The target was the bacterial (NiFe) hydrogenase maturation protein HypC.

Target sequence (residues named without a prefix): MCLAIPAKVVTIDRSMAKVDMMGNERVVSIDLVPEVTIGEYVLVHAGFAIGIIDAESAKETEELLLEVAMAYEEE

Starting antibody Fv (heavy chain H: and light chain L:, each numbered sequentially): VH: EVKLVESGPELKKPGETVKISCKASGFTSTLYTTNWVKQAPGKGLKWMGWILDVIGKPTYADDFKGRFAFSLETSASTAYLQINNLKNEDTATYFCARLNLNQFYFEYWGQGTTLTVSS VL: DIVMTQAPATLSVTPGDRVSLSCRASQSVGRLLYWYQQKSHESPRLLLKYRTKRESGIPSRFSGSGSGSDFTLTINSVEPEDVGMYYCQNTVGETATFGGGTKLEIK

Structure prediction before any mutation:
């Protein structure tokens, strides 16, 4: 499990958001960042969006995490 | 200036409790973990765990599940390491360090707090 | 947890020597591999991030290499001020494990 995973907000329904988390759709709580809007990026920990980050930071973090995930998929 | 400042040296006896502080200043974001690192005299760095600054959720390394507690005082921008039922083996320098959740390395370090536990 | 193993434990060198410090991880860590220097009575400082990238202010004589689970810190020409402890670290998952360290000393 990664400490924090970047995700793009796709839809918002009350206190929950559907996000694109590195190509996977997930539902997370936005209780901690109620000001978030569709299209913004958040960091996700344990099913919660814990902060809003800019798109450049999200992309850099995604690249780091993808390299770790691909390394784990190697034999 | 961004910095972490730890509390001063401690001299304790076995069985006592100590609480070490780590005050953060100059930070503009809460997207950090505050990590604690133990270094016994003449020994290497040993990661003790972290606390997630935004919600105050601690995680402890296996060897530090028990007598150790991490906490935050958000209004004072201060993290705490509490060690209960002190033992001689707790004699060490304790560092706080902050990891940026976008970068995943220890970006800032406190100066270290020396704890001596002796009979 | 990921175990980080460093070798050698102590490295005694002459100024000007090219030296290499080994770090092995018990599983692949991607780019989440870092090197720290700790001089006597000081806090650690970050030397290299993401396996190979020098932190601002770090001299070019320090370089990193390796991938997967096997990594090397190289000092091209050791200077007297390089004396100290060197630690590798990974931050994969929710942990931040250090290696046991390599002591660099001048003989």
């Amino acid at each position: 499990m990664c400490l924090a995973i970047p995700a793009k907000v796709v839809t918002i329904d009350r206190s929950m958001a559907k996000v694109d988390m590195m190509g996977n759709e997930r539902v997370v709580s936005i209780d901690l960042v109620p000001e978030v809007t569709i299209g913004e990026y958040v960091l996700v920990h344990a099913g919660f969006a814990i902060g809003i980050i800019d798109a450049e930071s999200a992309k850099e973090t995604e690249e780091l995490l993808l390299e770790v995930a691909m390394a784990y998929e190697e034999e | 200036e961004v910095k972490l400042v730890e509390s001063g040296p401690e001299l304790k006896k076995p069985g006592e409790t100590v609480k070490i502080s780590c005050k953060a200043s100059g930070f503009t974001s809460t997207l950090y973990t505050t990590n604690w690192v133990k270094q016994a005299p003449g020994k290497g760095l040993k990661w003790m765990g972290w606390i997630l600054d935004v919600i105050g959720k601690p995680t402890y390394a296996d060897d530090f599940k028990g007598r150790f507690a991490f906490s935050l005082e958000t209004s004072a921008s201060t993290a705490y390491l509490q060690i209960n039922n002190l033992k001689n083996e707790d004699t060490a320098t304790y560092f706080c360090a902050r990891l940026n959740l976008n970068q995943f390395y220890f970006e800032y370090w406190g100066q270290g707090t020396t704890l001596t536990v002796s009979s | 947890d990921i175990v980080m193993t460093q070798a050698p434990a102590t490295l005694s060198v002459t100024p000007g020597d090219r030296v290499s410090l080994s770090c092995r991880a018990s599983q692949s860590v991607g780019r989440l591999l870092y090197w720290y220097q700790q001089k006597s009575h000081e806090s650690p400082r970050l030397l290299l991030k993401y396996r190979t990238k020098r932190e601002s202010g770090i001299p070019s004589r320090f370089s990193g290499s390796g991938s997967g689970s096997d990594f090397t810190l190289t000092i091209n020409s050791v200077e007297p001020e390089d004396v100290g402890m060197y630690y590798c670290q990974n931050t994969v998952g929710e942990t931040a494990t250090f290696g046991g360290g390599t002591k660099l000393e001048i003989k």

All structures and binding effects here were computed, not measured.

The first variant was H:N102V/H:Q103K. In CDR-H3, H:Asn102 made a backbone hydrogen bond to Thr61, and H:Gln103 grazed Leu64. The short version: likely better binding, so this became the parent. H:Val102 kept the bond and added contact with Ser57, while H:Leu31 reached Leu43. The extra packing may have helped, though neither mutation was tested alone.

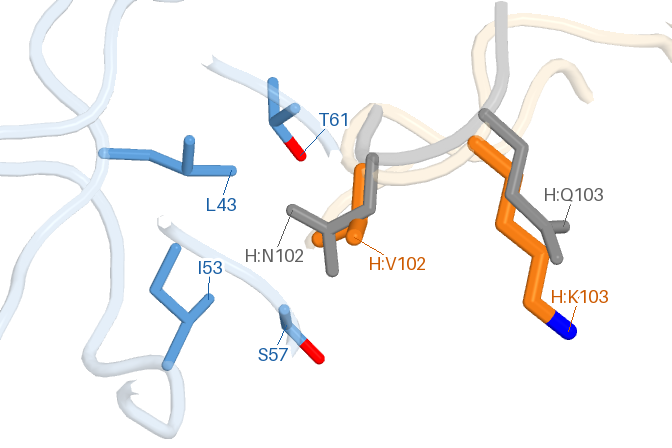
H:N102V/H:Q103K near Ser57 and Thr61, with old side chains gray, new ones orange and target residues blue. The close-ups each come from a single predicted structure, whose polar contacts are dashed; the text goes by what most predictions agree on, which may be fewer bonds.

L:L32S/L:Y50L changed two residues resting on helical Leu64, with L:Leu32 also touching Val68. The pair rendered the binder far less potent in the prediction. L:Leu50 still met Leu64, but L:Ser32 had no stable contact and L:Val92 lost Val68. Serine was probably too small and polar for this greasy patch.

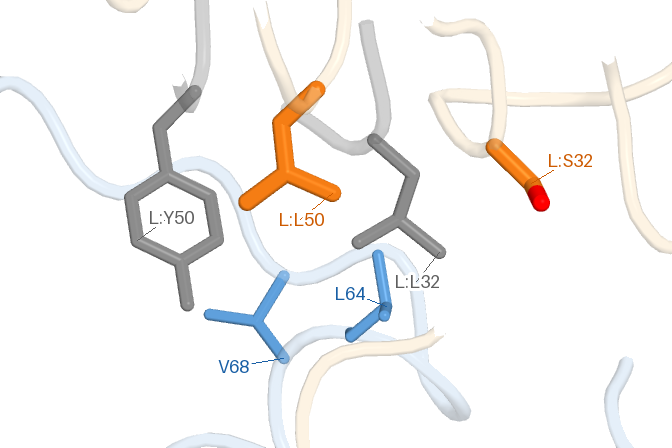
L:L32S/L:Y50L beside Leu64 and Val68.

H:L31V/H:L52I/H:V54G altered residues facing the target's strands: H:Leu31 on Leu43, Ile50 and Gly51, H:Leu52 on His45, and H:Val54 on Ile50. Predicted engagement waned sharply. H:Ile52 added Leu3, but H:Val31 kept only Gly51 and H:Gly54 left Ile50. H:Ile55 picked up Ile50, apparently without making up for the trimmed side chains.

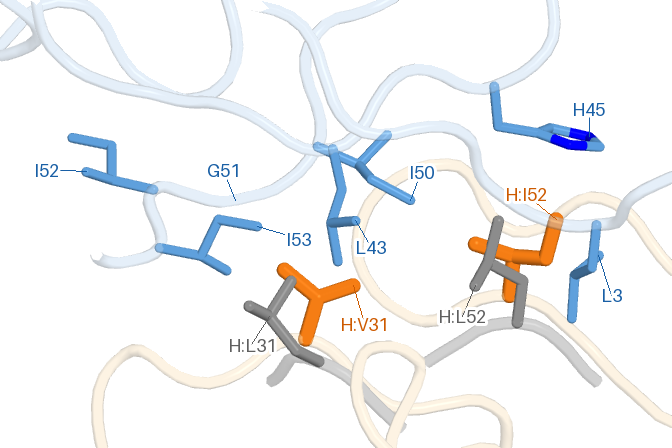
H:L31V/H:L52I near Leu43, His45 and Ile50.

In H:K57E/H:P58T/L:L33F, only H:Lys57 had a steady contact, a hydrogen bond to His45. Honestly, the mutant looked like an improvement in the model, and it became the parent. H:Glu57 both bonded to His45 and lay against it, while the other two stayed off the target. A carboxylate may suit that histidine, but indirect effects of the other mutations were also possible.

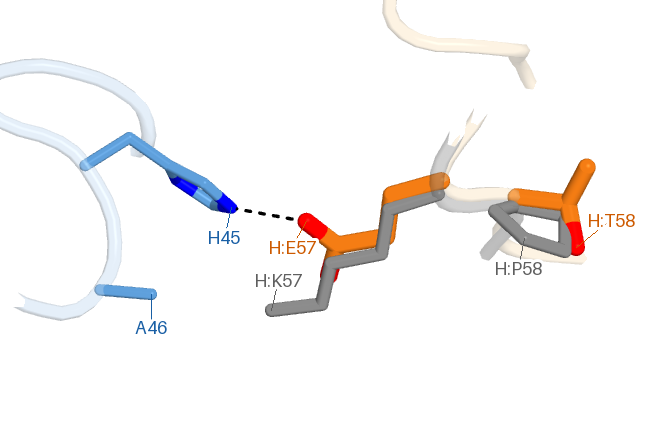
H:K57E/H:P58T near His45 and Ala46.

H:L31A/H:L52D/H:E57K replaced the leucine covering Leu43, Ile50 and Gly51, plus two partners of His45. Its computed binding underperformed the parent's by a wide margin. H:Asp52 hydrogen-bonded to His45, but H:Lys57 let go, H:Ala31 only brushed Ile50, and the binder shifted. One new polar bond seemingly could not replace the lost contacts.

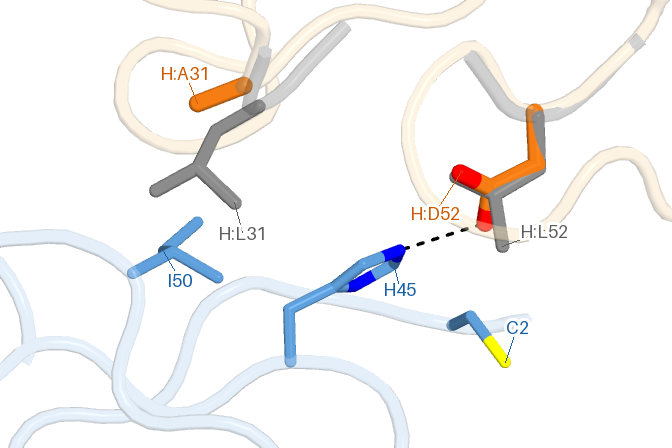
H:L31A/H:L52D near His45 and Ile50, with the old binder overlaid on the new pose.

H:I55N/H:V102E/L:E94S changed the residues touching Leu32, Ser57 and Thr61, and Leu3, respectively. The predicted affinity roughly equalled that of the parent, which was kept. H:Asn55 and L:Ser94 gave up their packing, while H:Glu102 reached Ile53 and hydrogen-bonded to Ser57. Gains and losses may have cancelled, or simply mattered little.

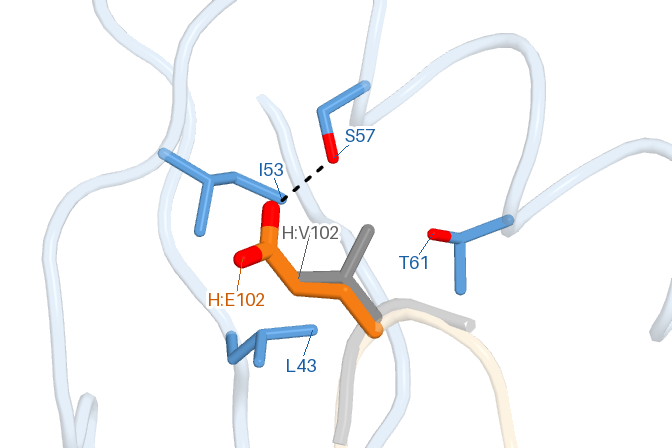
H:V102E beside Ile53, Ser57 and Thr61.

Next came H:F104L/H:F106M/L:E94G. H:Phe104 lay on Thr61 and Leu65, L:Glu94 lay on Leu3, and H:Phe106 had no steady partner. In short, binding was predicted to improve, and this became the parent. H:Leu104 sat against Leu64 and Leu65, perhaps a better aliphatic fit to the helix. H:Met106 stayed off the target, L:Gly94 only skimmed Leu3, and contacts with Leu32 and Ala4 lapsed, so the cause was uncertain.

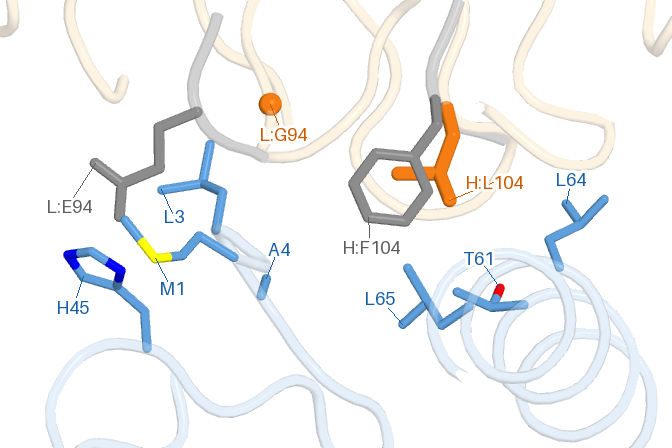
H:F104L/L:E94G with Leu3, Thr61, Leu64 and Leu65.

L:S28A/L:G30E/L:L32I reworked CDR-L1, where L:Ser28 touched Ala71 and bonded to Glu75, L:Gly30 grazed Val68, and L:Leu32 covered Leu64 and Val68. It left predicted potency about where it was. L:Ile32 kept both contacts and L:Ala28 moved to Tyr72. L:Glu30 added packing along the helix, possibly offset by repulsion from Glu67.

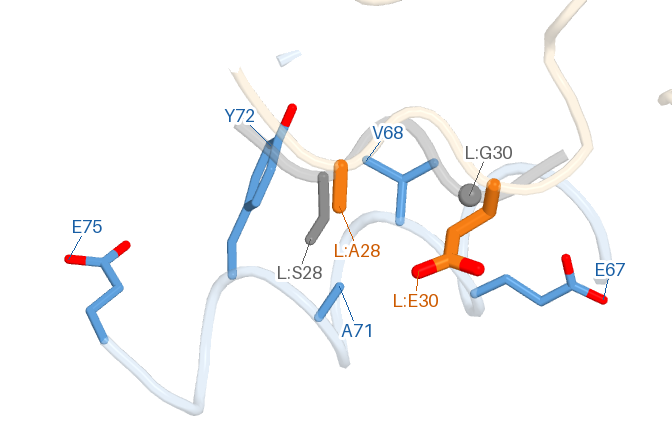
L:S28A/L:G30E near Glu67, Ala71, Tyr72 and Glu75.

Before H:T33V/H:L101D/L:L32V, H:Thr33 brushed Leu3, H:Leu101 pressed against it, and L:Leu32 spanned Leu64 and Val68. Modelled engagement fell steeply. Both new heavy-chain residues touched Leu3, but L:Val32 no longer reached Leu64. Placing a charged aspartate against a leucine was probably costly, as was the shorter reach on the helix.

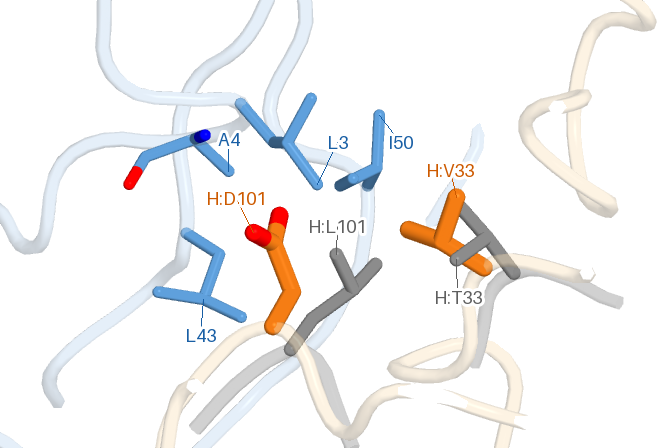
H:T33V/H:L101D around Leu3 and Ala4.

L:V29T/L:Y50F swapped a valine at the edge of Val68 and the tyrosine on Leu64. Honestly, the prediction looked like a wash, and the parent stayed. Both new residues behaved like the old ones, though L:Gln27 lost its packing on Tyr72. The hydroxyl of L:Tyr50 seemed dispensable.

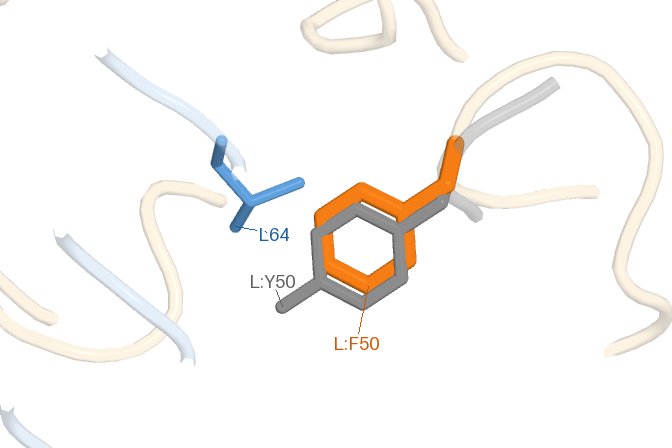
L:Y50F beside Leu64.

H:L31R/H:L52K/L:G93A replaced the leucines on the Ile50 patch and His45, and a glycine skimming the target's N-terminus. Predicted binding badly underperformed the parent's. H:Arg31 touched Leu43 and Ile53 and bonded to the Ile52 backbone, and H:Lys52 stayed on His45. However, Ile50 lost both H:31 and H:Val54, suggesting that long, charged side chains covered this surface poorly.

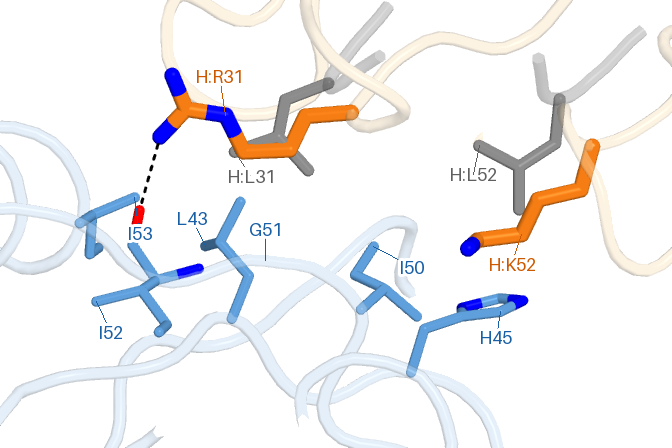
H:L31R/H:L52K near His45, Ile50 and Ile52.

For H:V54G/H:V102N/L:G94D, the old contacts were packing on Ile50, a backbone bond to Thr61 and a faint touch on Leu3. The expected affinity trailed far behind the parent's. H:Asn102 added a hydrogen bond to Thr61 and L:Asp94 a backbone bond to Met1, but H:Gly54 lost the target and H:Leu104 lost Leu65. Reduced nonpolar packing was the likely cost, even with H:Ile55 moving onto Ile50.

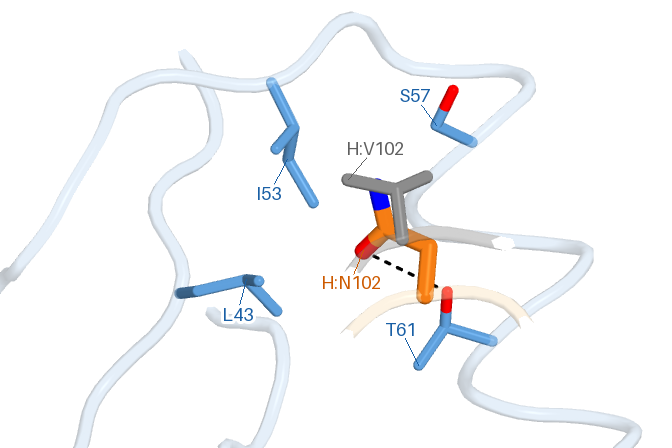
H:V102N near Ser57 and Thr61.

H:V102H/H:L104S changed the valine bonded to Thr61 and the leucine on Leu64 and Leu65. The short version: much worse predicted binding. H:His102 kept the backbone bond and touched Ser57, whereas H:Ser104 merely grazed Cys2. Uncovering the two helical leucines was the plausible explanation.

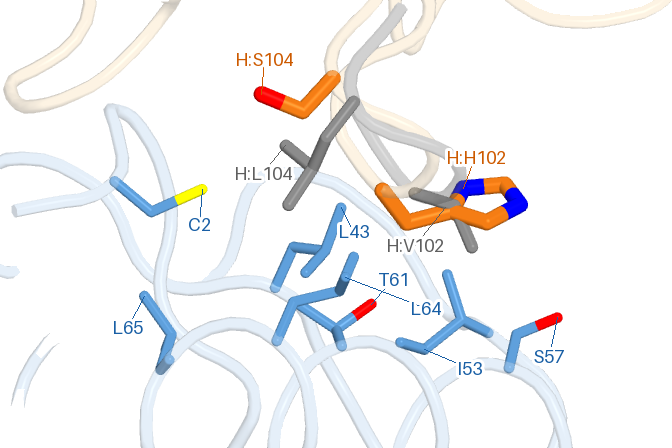
H:V102H/H:L104S with Ser57, Thr61, Leu64 and Leu65.

H:V102N/L:K53E replaced that same Thr61 partner and a lysine with no lasting contact. The binder came out neither more nor less potent in the model, and the parent was retained. H:Asn102 again added a bond to Thr61, and L:Glu53 stayed clear. This suggested that the earlier loss with H:V102N came from its companion mutations.

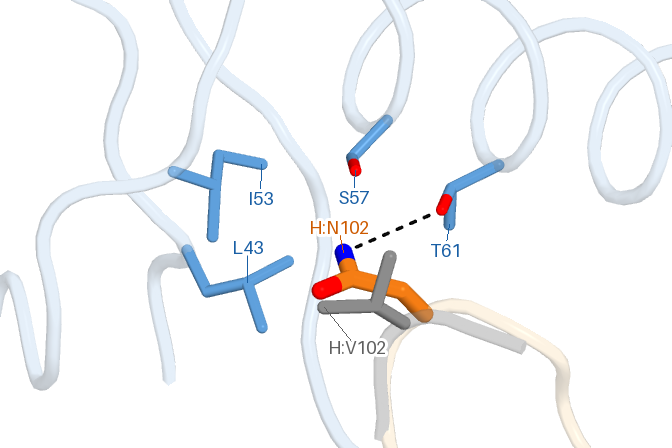
H:V102N alongside Ile53, Ser57 and Thr61.

In H:E57V/L:R31Y/L:G93M, the glutamate had bonded to His45, the arginine had touched Leu64 and salt-bridged Glu67, and the glycine had skimmed the N-terminus. Computed engagement waned. L:Tyr31 spread along the helix and L:Met93 met Met1, but the hydrogen bond and salt bridge disappeared, along with some packing elsewhere. The added bulk apparently did not compensate.

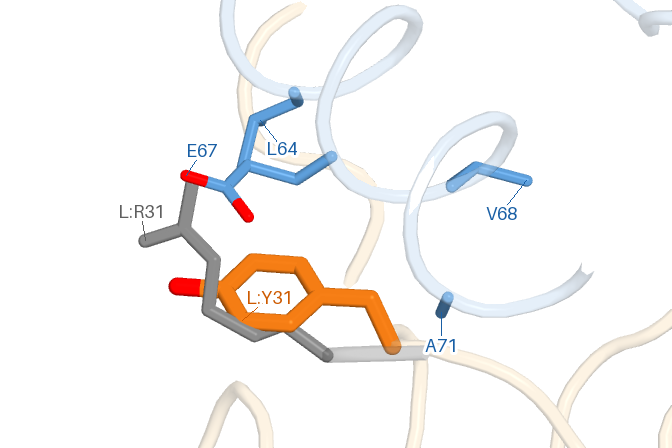
L:R31Y near Leu64, Glu67 and Val68, with the old binder overlaid on the new pose.

H:L31T/H:L52N/L:R31H exchanged the leucines on the Ile50 patch and His45, and the arginine paired with Glu67. Frankly, the modelled mutant looked like a big step backward. H:Thr31 held only Leu43, H:Asn52 hardly reached the target, and L:His31 traded the salt bridge for hydrogen bonds. Thinner coverage of the strands probably contributed.

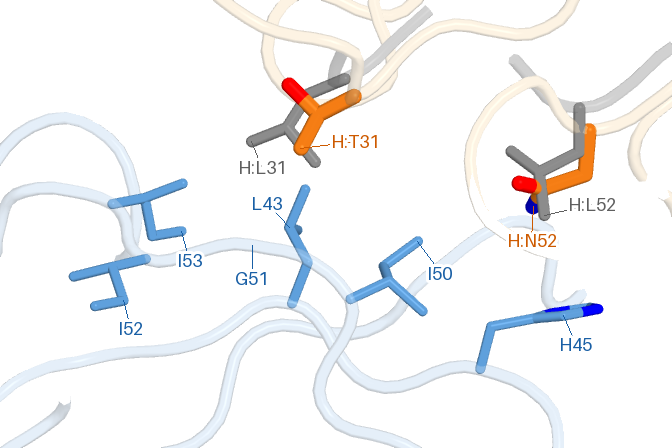
H:L31T/H:L52N near Leu43, His45 and Ile50.

H:L31Y/H:I55V/L:Y50I changed the leucine on Leu43, Ile50 and Gly51, an isoleucine brushing Leu32 and His45, and the tyrosine on Leu64. Its predicted binding fell far short of the parent's. L:Ile50 kept Leu64 and H:Val55 remained marginal, while H:Tyr31 lay on Leu43 and Ile53. Like every replacement at H:31, it lost the packing on Ile50, a likely but never isolated cause.

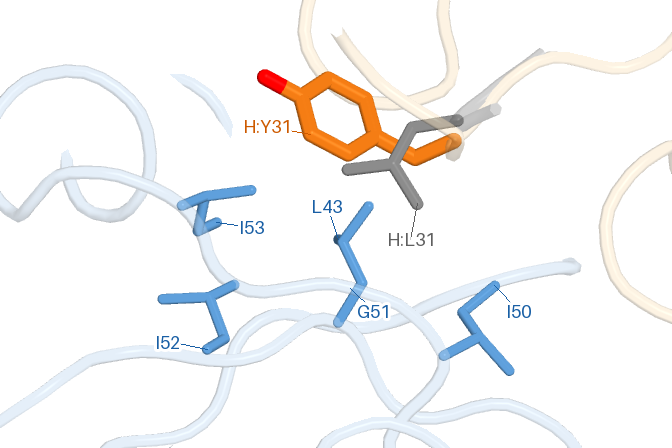
H:L31Y among Leu43, Ile50 and Ile53.

The best design overall carried H:K57E/H:P58T/H:N102V/H:Q103K/H:F104L/H:F106M/L:L33F/L:E94G and was predicted to bind far better than the start, with a confidently modelled interface.

Final sequence: VH: EVKLVESGPELKKPGETVKISCKASGFTSTLYTTNWVKQAPGKGLKWMGWILDVIGETTYADDFKGRFAFSLETSASTAYLQINNLKNEDTATYFCARLNLVKLYMEYWGQGTTLTVSS VL: DIVMTQAPATLSVTPGDRVSLSCRASQSVGRLFYWYQQKSHESPRLLLKYRTKRESGIPSRFSGSGSGSDFTLTINSVEPEDVGMYYCQNTVGGTATFGGGTKLEIK

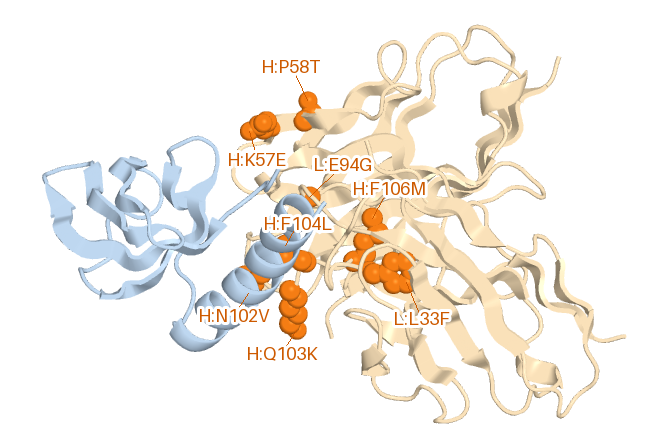
The final complex, with the target pale blue, the binder pale orange and side chains that differ from the start as orange spheres.

Against HypC, the predictions favored well-fitted hydrophobic side chains on three surfaces. On the strands, these were H:Leu31, H:Leu52 and H:Val54, covering Leu43, His45 and Ile50. On the helix, they were H:Leu104, leucine or isoleucine at L:32, and tyrosine or phenylalanine at L:50, covering Leu64, Leu65 and Val68. At the N-terminus, H:Trp50 and H:Leu101 held Leu3.

The favored polar contacts were H:Glu57 with His45, L:Arg31 with Glu67, and the backbone bond from H:102 to Thr61, which survived every side chain tried. The predictions argued against shrinking the main hydrophobic residues, making them polar or charged, or putting anything bulkier at H:31, even when new hydrogen bonds appeared. Because the mutations always came in groups, each of these preferences remained an inference.